# Nanobody design against a YafQ family toxin

The target is a bacterial type II toxin-antitoxin system YafQ family toxin.

Target sequence: MMKIRFKKSFWKYYAKLTSKQRKAVDRAIVIFRKDPFSPKLRNHSLRGKLSDERSIVAGYDLRIIFREEGGYCLVIMITVGTHDEVYK

Starting nanobody, numbered sequentially along the chain: QVQLQESGGGSVQAGGSLRLSCVASGSIRGPLLMDWYRQAPGKQRELVAGIFSTGLKDYGDFVKGRFTISRDNAKNTVYLQMDSLKPEDTAVYYCAAFILTPSGDVYRYWGHGTQVTVSS

The predicted pose of the binder on its target:
């Protein structure tokens, strides 16, 4: 079973989202728990082959940044935000 | 400080119903995601249902409409209505939650579990 953990920074930014944005993030988490490779998530690595961080789409202009270990045995949700907020 | 307490487990014959409750207590601002998990002997723990503070619900595929999750935000309580129970639903059912505390921190909490036994 995939174990998902969340960093404090994830929930800090989640709490600042609008109600509509939080629902979109929740839907992305639901999809991710069933299949992290769902095409709907557009799961991809950041900064090419050297980065251990990954991104999924979590609504209009929203991204979740995460790291996985052991072929998705452990997933750490790091942060959530707009493109500009998460790629600085 | 923060505790999750399950109740409502027990024994029932196949086709029967049970309603589980999980109460979050302590110094909290509210649960952000509340889940029910189950674990049968010799099997891995699996997600049964989850409900977000937004009201969005998620169910394990095996549920197939038989279970309904709901929450009462005023009481920090989540419910699992289990209908059309089958012997394969026999397991310990655990409540788990990501809970926001007054300090702004979010932590993962687990209940002690409640036994559900469905006899044929």
């Amino acid at each position: 079973m995939m174990k998902i953990r969340f960093k404090k920074s994830f929930w800090k930014y989640y709490a600042k989202l609008t109600s509509k944005q939080r629902k979109a993030v929740d839907r992305a988490i639901v999809i991710f728990r069933k299949d992290p490779f769902s095409p709907k998530l557009r799961n991809h690595s950041l900064r090419g082959k050297l980065s251990d961080e990954r991104s999924i789409v979590a609504g209009y202009d929203l991204r979740i940044i995460f790291r996985e270990e052991g072929g998705y045995c452990l997933v750490i949700m790091i942060t959530v935000g707009t493109h500009d907020e998460v790629y600085k | 400080q923060v505790q999750l307490q399950e109740s409502g487990g027990g024994s029932v014959q196949a086709g029967g119903s049970l309603r589980l409750s999980c109460v979050a207590s302590g110094s909290i601002r509210g649960p952000l995601l509340m889940d029910w998990y189950r674990q049968a002997p010799g099997k891995q723990r699996e997600l049964v249902a989850g409900i977000f503070s937004t009201g969005l619900k998620d169910y394990g595929d095996f549920v197939k409409g038989r279970f309904t999750i709901s929450r009462d935000n005023a009481k920090n309580t989540v419910y699992l209505q289990m209908d059309s129970l089958k012997p394969e639903d026999t397991a310990v059912y655990y409540c788990a939650a990501f809970i926001l505390t007054p300090s702004g921190d979010v932590y993962r909490y687990w209940g002690h579990g409640t036994q559900v036994t469905v006899s044929s």

All structures and outcomes here are computed predictions, not laboratory measurements.

## Trial 1: L56F

Each trial is compared with the reference, the best design so far, which at first is the starting nanobody. Binder L56, in CDR2, rests against D26 and R27 on a target helix. Changing it to phenylalanine is a probable impairment.

F56 keeps those partners and reaches target V30, but the pose shifts: binder L33 meets target W11, while binder Y37 leaves target M1. The ring may be too bulky to fit without moving the nanobody.

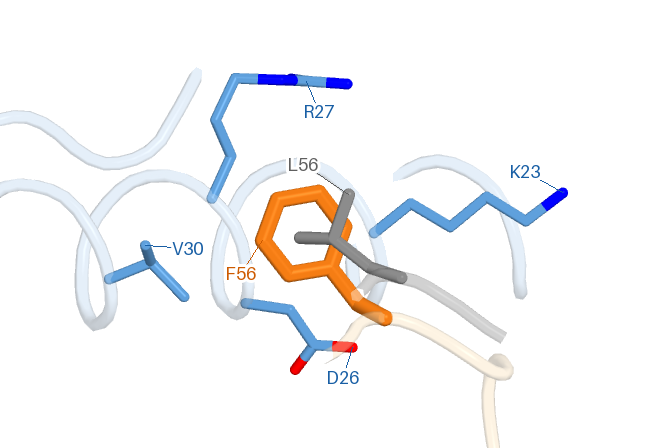
L56F beside target K23, D26, R27 and V30, with the old side chain gray, the new one orange and target residues blue. Here and below, any dashes link polar atoms that lie close in one sampled model; the text counts only contacts that most of the models share.

## Trial 2: F52H

Binder F52, also in CDR2, lies against target D26, I29 and V30. Predicted binding by the F52H variant trails the reference by a wide margin.

No reliable pose emerges, so new contacts cannot be read. Histidine keeps a ring but is smaller and more polar, probably a poor match for the hydrophobic I29 and V30.

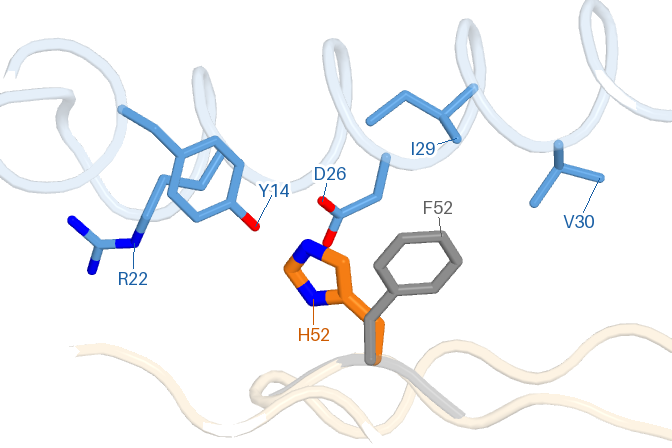
F52H laid onto the reference pose, with target Y14, R22, D26, I29 and V30.

## Trial 3: L32F

In CDR1, binder L32 contacts target W11. The binder bearing L32F is predicted to outperform the reference greatly.

F32 keeps W11 and adds target F6 and Y14. The larger, flat side chain probably fills out an aromatic cluster that leucine only partly reaches. L32F is carried forward.

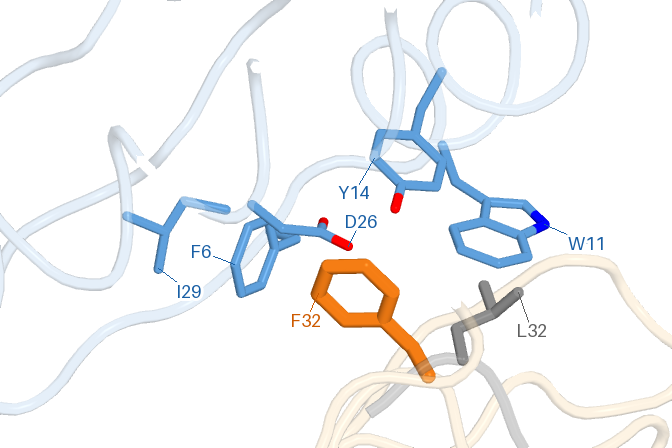
L32F with target F6, W11, Y14, D26 and I29.

## Trial 4: F52S

This change puts serine in place of the binder ring that covers target D26, I29 and V30. The predicted direction for binding is sharply downward.

The variant cannot be placed with confidence. A small, polar serine presumably leaves the hydrophobic patch uncovered.

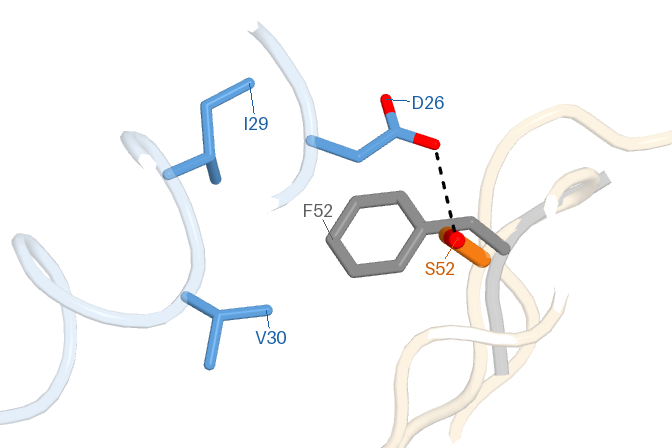
F52S with target D26, I29 and V30.

## Trial 5: V106I

Binder V106, in CDR3, sits against target W11. In the modelled complex, V106I binds about as favorably as the reference.

I106 touches target F6 as well as W11. The extra carbon seems to be tolerated, but an added contact need not be an improvement. Valine stays.

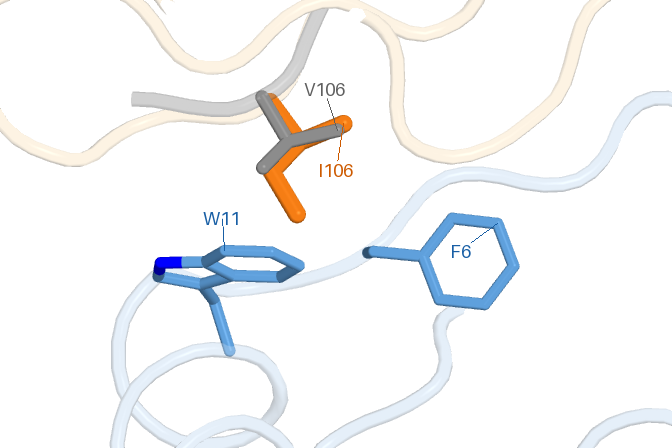
V106I with target F6 and W11.

## Trial 6: L56V

Here valine replaces the binder leucine that lies on target D26 and R27. Predicted affinity goes up.

V56 retains both and adds target K23. A compact, branched side chain may sit more snugly against the helix, where the nonpolar stems of lysine and arginine offer a packing surface. L56V joins L32F in the reference.

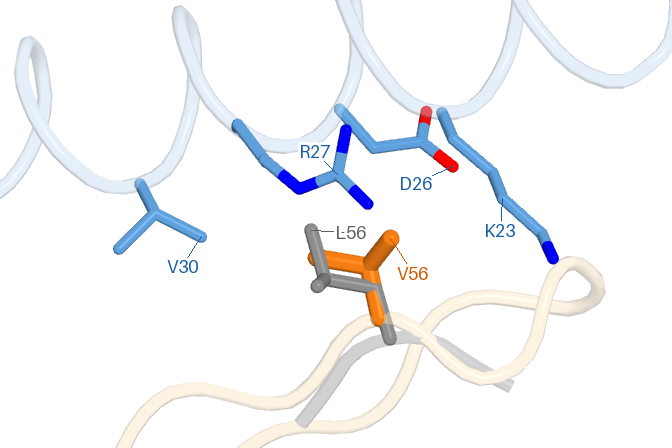
L56V with target K23, D26, R27 and V30.

## Trial 7: V56H

Binder V56 now nestles against target K23, D26 and R27. Changing it to histidine is a probable impairment, and a large one.

The prediction gives no dependable pose. Taken with L56F, this suggests that rings fit badly here, and histidine's polarity may add to the cost.

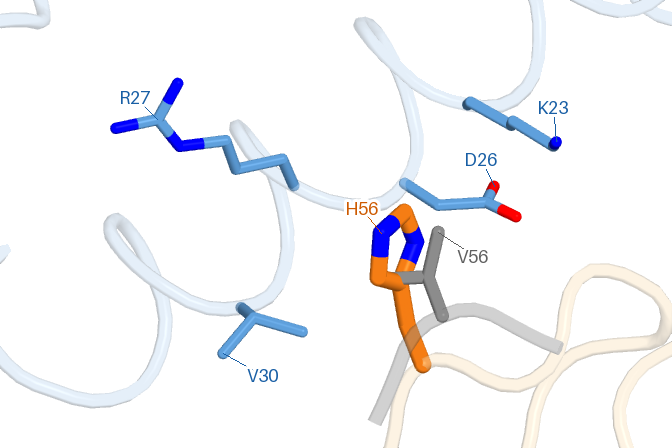
V56H with target K23, D26, R27 and V30.

## Trial 8: G104R

Binder G104, in CDR3, only grazes target K8. Predicted binding by G104R resembles that of the reference.

R104 likewise makes just a glancing contact with K8. Its long, charged side chain probably stays in solvent, where it matters little. Glycine is retained.

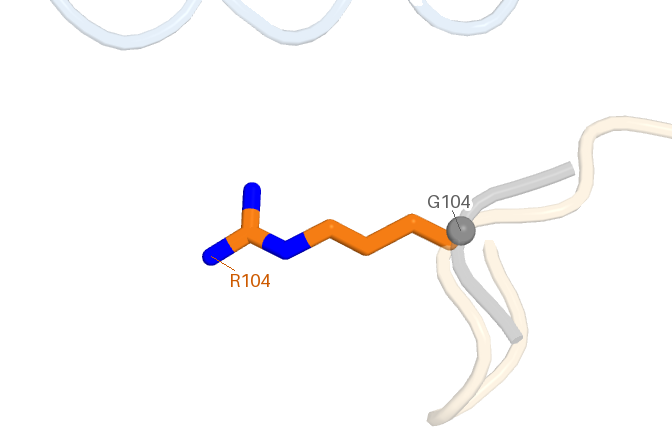
G104R, with no target residue near enough to be drawn.

## Trial 9: L100V

Binder L100, in CDR3, leans on target W11. The binder bearing L100V is expected to outperform the reference.

V100 has the same partner, so the contacts do not explain the gain. Removing leucine might ease local crowding. L100V is carried forward with L32F and L56V.

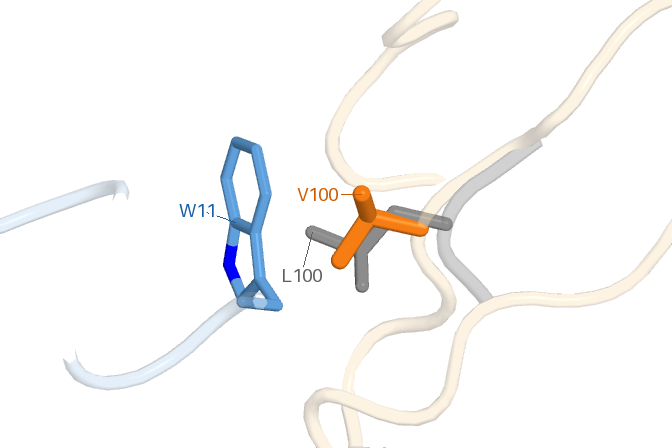
L100V with target W11.

## Trial 10: V100K

Lysine now replaces the binder valine next to target W11. Predicted binding moves in neither direction to any clear degree.

K100 has no stable target partner. Binder F32 gains target I29, and binder D105 packs against and forms a salt bridge with target K7. Meanwhile, binder D61 loses its salt bridge to target K34, and binder S103 its backbone hydrogen bond to target K8. These shifts may cancel, and packing from position 100 appears dispensable. The reference keeps valine.

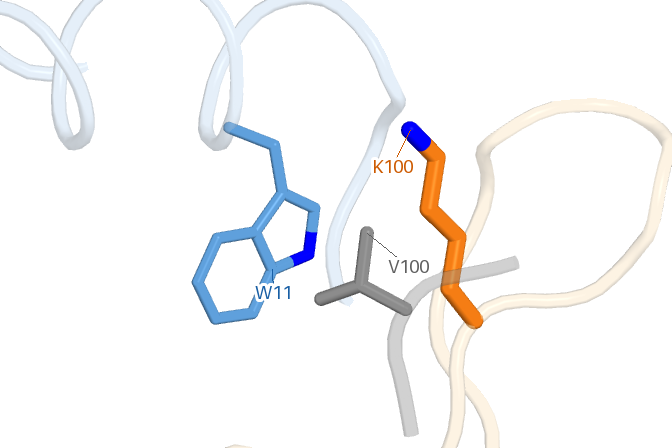
V100K with target W11.

## Trial 11: D35L

Binder D35, in CDR1, forms a salt bridge with target R33. In the modelled complex, D35L binds about as favorably as the reference.

L35 makes no lasting target contact. Instead, R33 gains packing from binder D58 and a backbone hydrogen bond from binder Y59, and no longer lies near the like charge of binder R108. Binder F52 loses target V30, and D58 loses its salt bridge to target K34. The rearrangement around R33 may offset these losses. D35 stays.

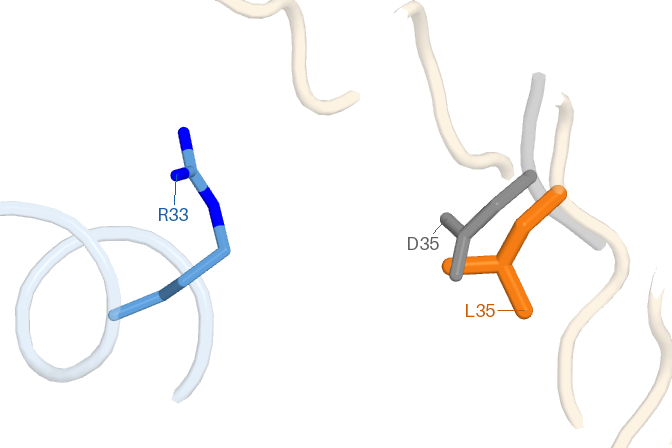
D35L with target R33.

## Trial 12: V56A

This change trims the binder valine that contacts target K23, D26 and R27 to alanine. Predicted affinity goes down.

A56 merely brushes D26. Alanine seems too short to reach the helix properly, while the rings seem too bulky, so the position probably has a narrow size preference.

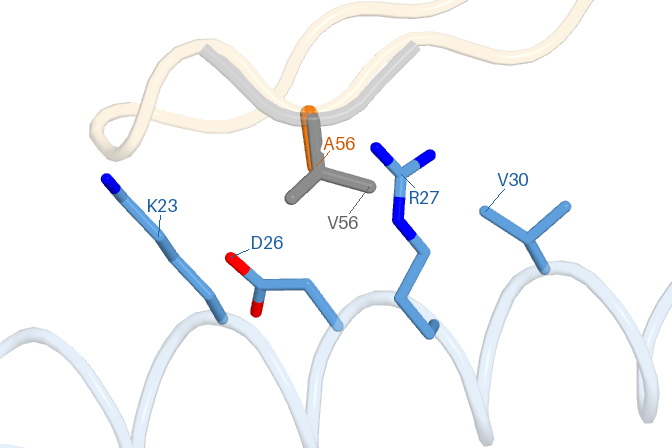
V56A with target K23, D26, R27 and V30.

## Trial 13: F52K

Lysine replaces binder F52 over target D26, I29 and V30. The change is a probable impairment of large size.

No trustworthy pose is found. Lysine could in principle pair with D26, but that evidently does not compensate. As with histidine and serine, the likely problem is the loss of a broad hydrophobic face.

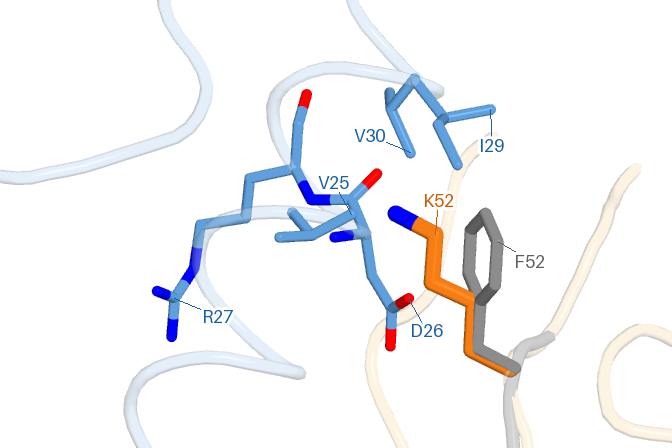
F52K laid onto the reference pose, with target V25, D26, R27, I29 and V30.

## Trial 14: D105A

Binder D105, in CDR3, forms a salt bridge with target K8 in the starting design but only skims it in the current reference. Predicted binding by D105A resembles that of the reference.

A105 also skims K8. With the salt bridge already absent, there is probably little to lose by removing the charge. The change is not kept.

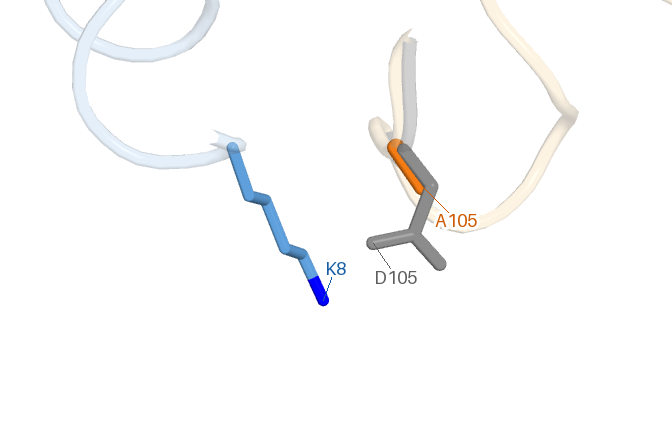
D105A with target K8.

## Trial 15: D58Q

Binder D58, in CDR2, touches target V30 and forms salt bridges with target R33 and K34. The binder bearing D58Q is predicted to perform like the reference.

Q58 still packs against V30 and hydrogen bonds to its backbone and to R33. The salt bridges disappear, as does binder Y59's backbone hydrogen bond to K34. Neutral hydrogen bonds can apparently stand in for charge pairing here. D58 is retained.

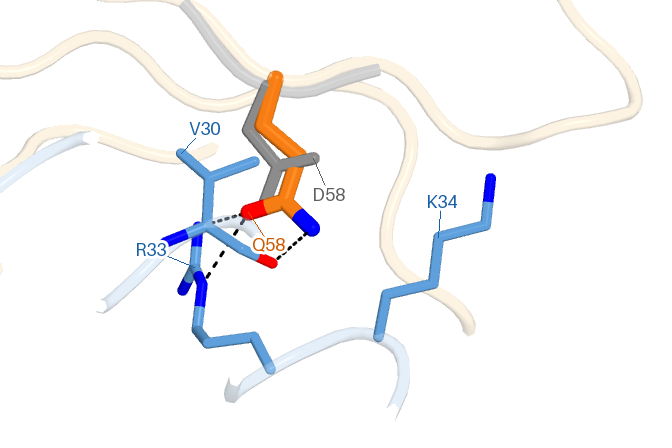
D58Q with target V30, R33 and K34.

## Trial 16: F98R

Binder F98, in CDR3, lies against I4 and F6 on a target strand. With arginine here, the predicted direction for binding is downward.

R98 still contacts F6 and hydrogen bonds to the backbone of I4, but no longer packs against I4. Binder V106 loses target F6, and binder S103 loses its backbone hydrogen bond to target K8. Binder R108 is no longer close to target R33, but that relief seems insufficient. A charged chain probably covers this hydrophobic strand less well than a ring.

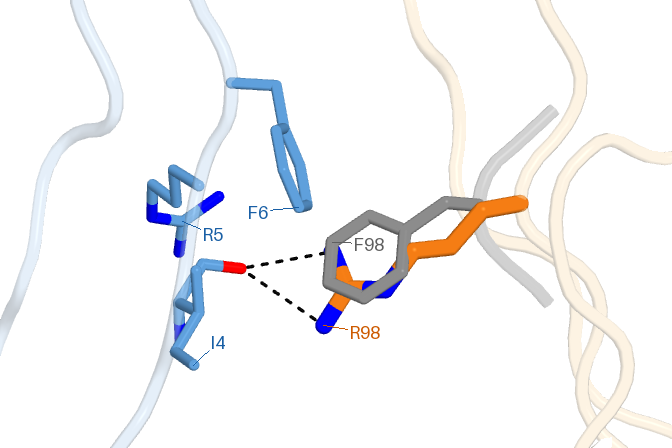
F98R with target I4, R5 and F6.

## The final design

The best design carries L32F, L56V and L100V. It has a confidently modelled interface and is predicted to bind far better than the starting nanobody.

Final sequence: QVQLQESGGGSVQAGGSLRLSCVASGSIRGPFLMDWYRQAPGKQRELVAGIFSTGVKDYGDFVKGRFTISRDNAKNTVYLQMDSLKPEDTAVYYCAAFIVTPSGDVYRYWGHGTQVTVSS

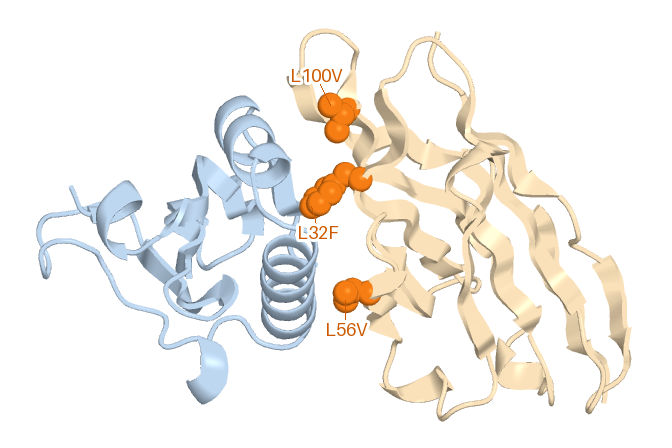
The whole final complex, with the target pale blue, the binder pale orange and side chains that differ from the start as orange spheres.

## What this target wants from a binder

The predictions favor hydrophobic coverage of two regions. On the target's aromatic surface, they favor phenylalanine at binder position 32, against F6, W11 and Y14, and at 98, against I4 and F6. Beside W11, binder position 100 does better with valine than leucine, although lysine matches valine, and 106 accepts valine or isoleucine.

On the target helix, they favor phenylalanine at binder position 52, over D26, I29 and V30, and a compact valine at 56, against K23, D26 and R27.

Charged contacts look more negotiable. Binder D35 and D58 pair with target R33, and D58 also with K34, yet either can be replaced individually with little predicted effect, as can binder G104 and D105 near target K8.

The predictions argue against polar or charged replacements at binder position 52, rings or alanine at 56, and arginine at 98.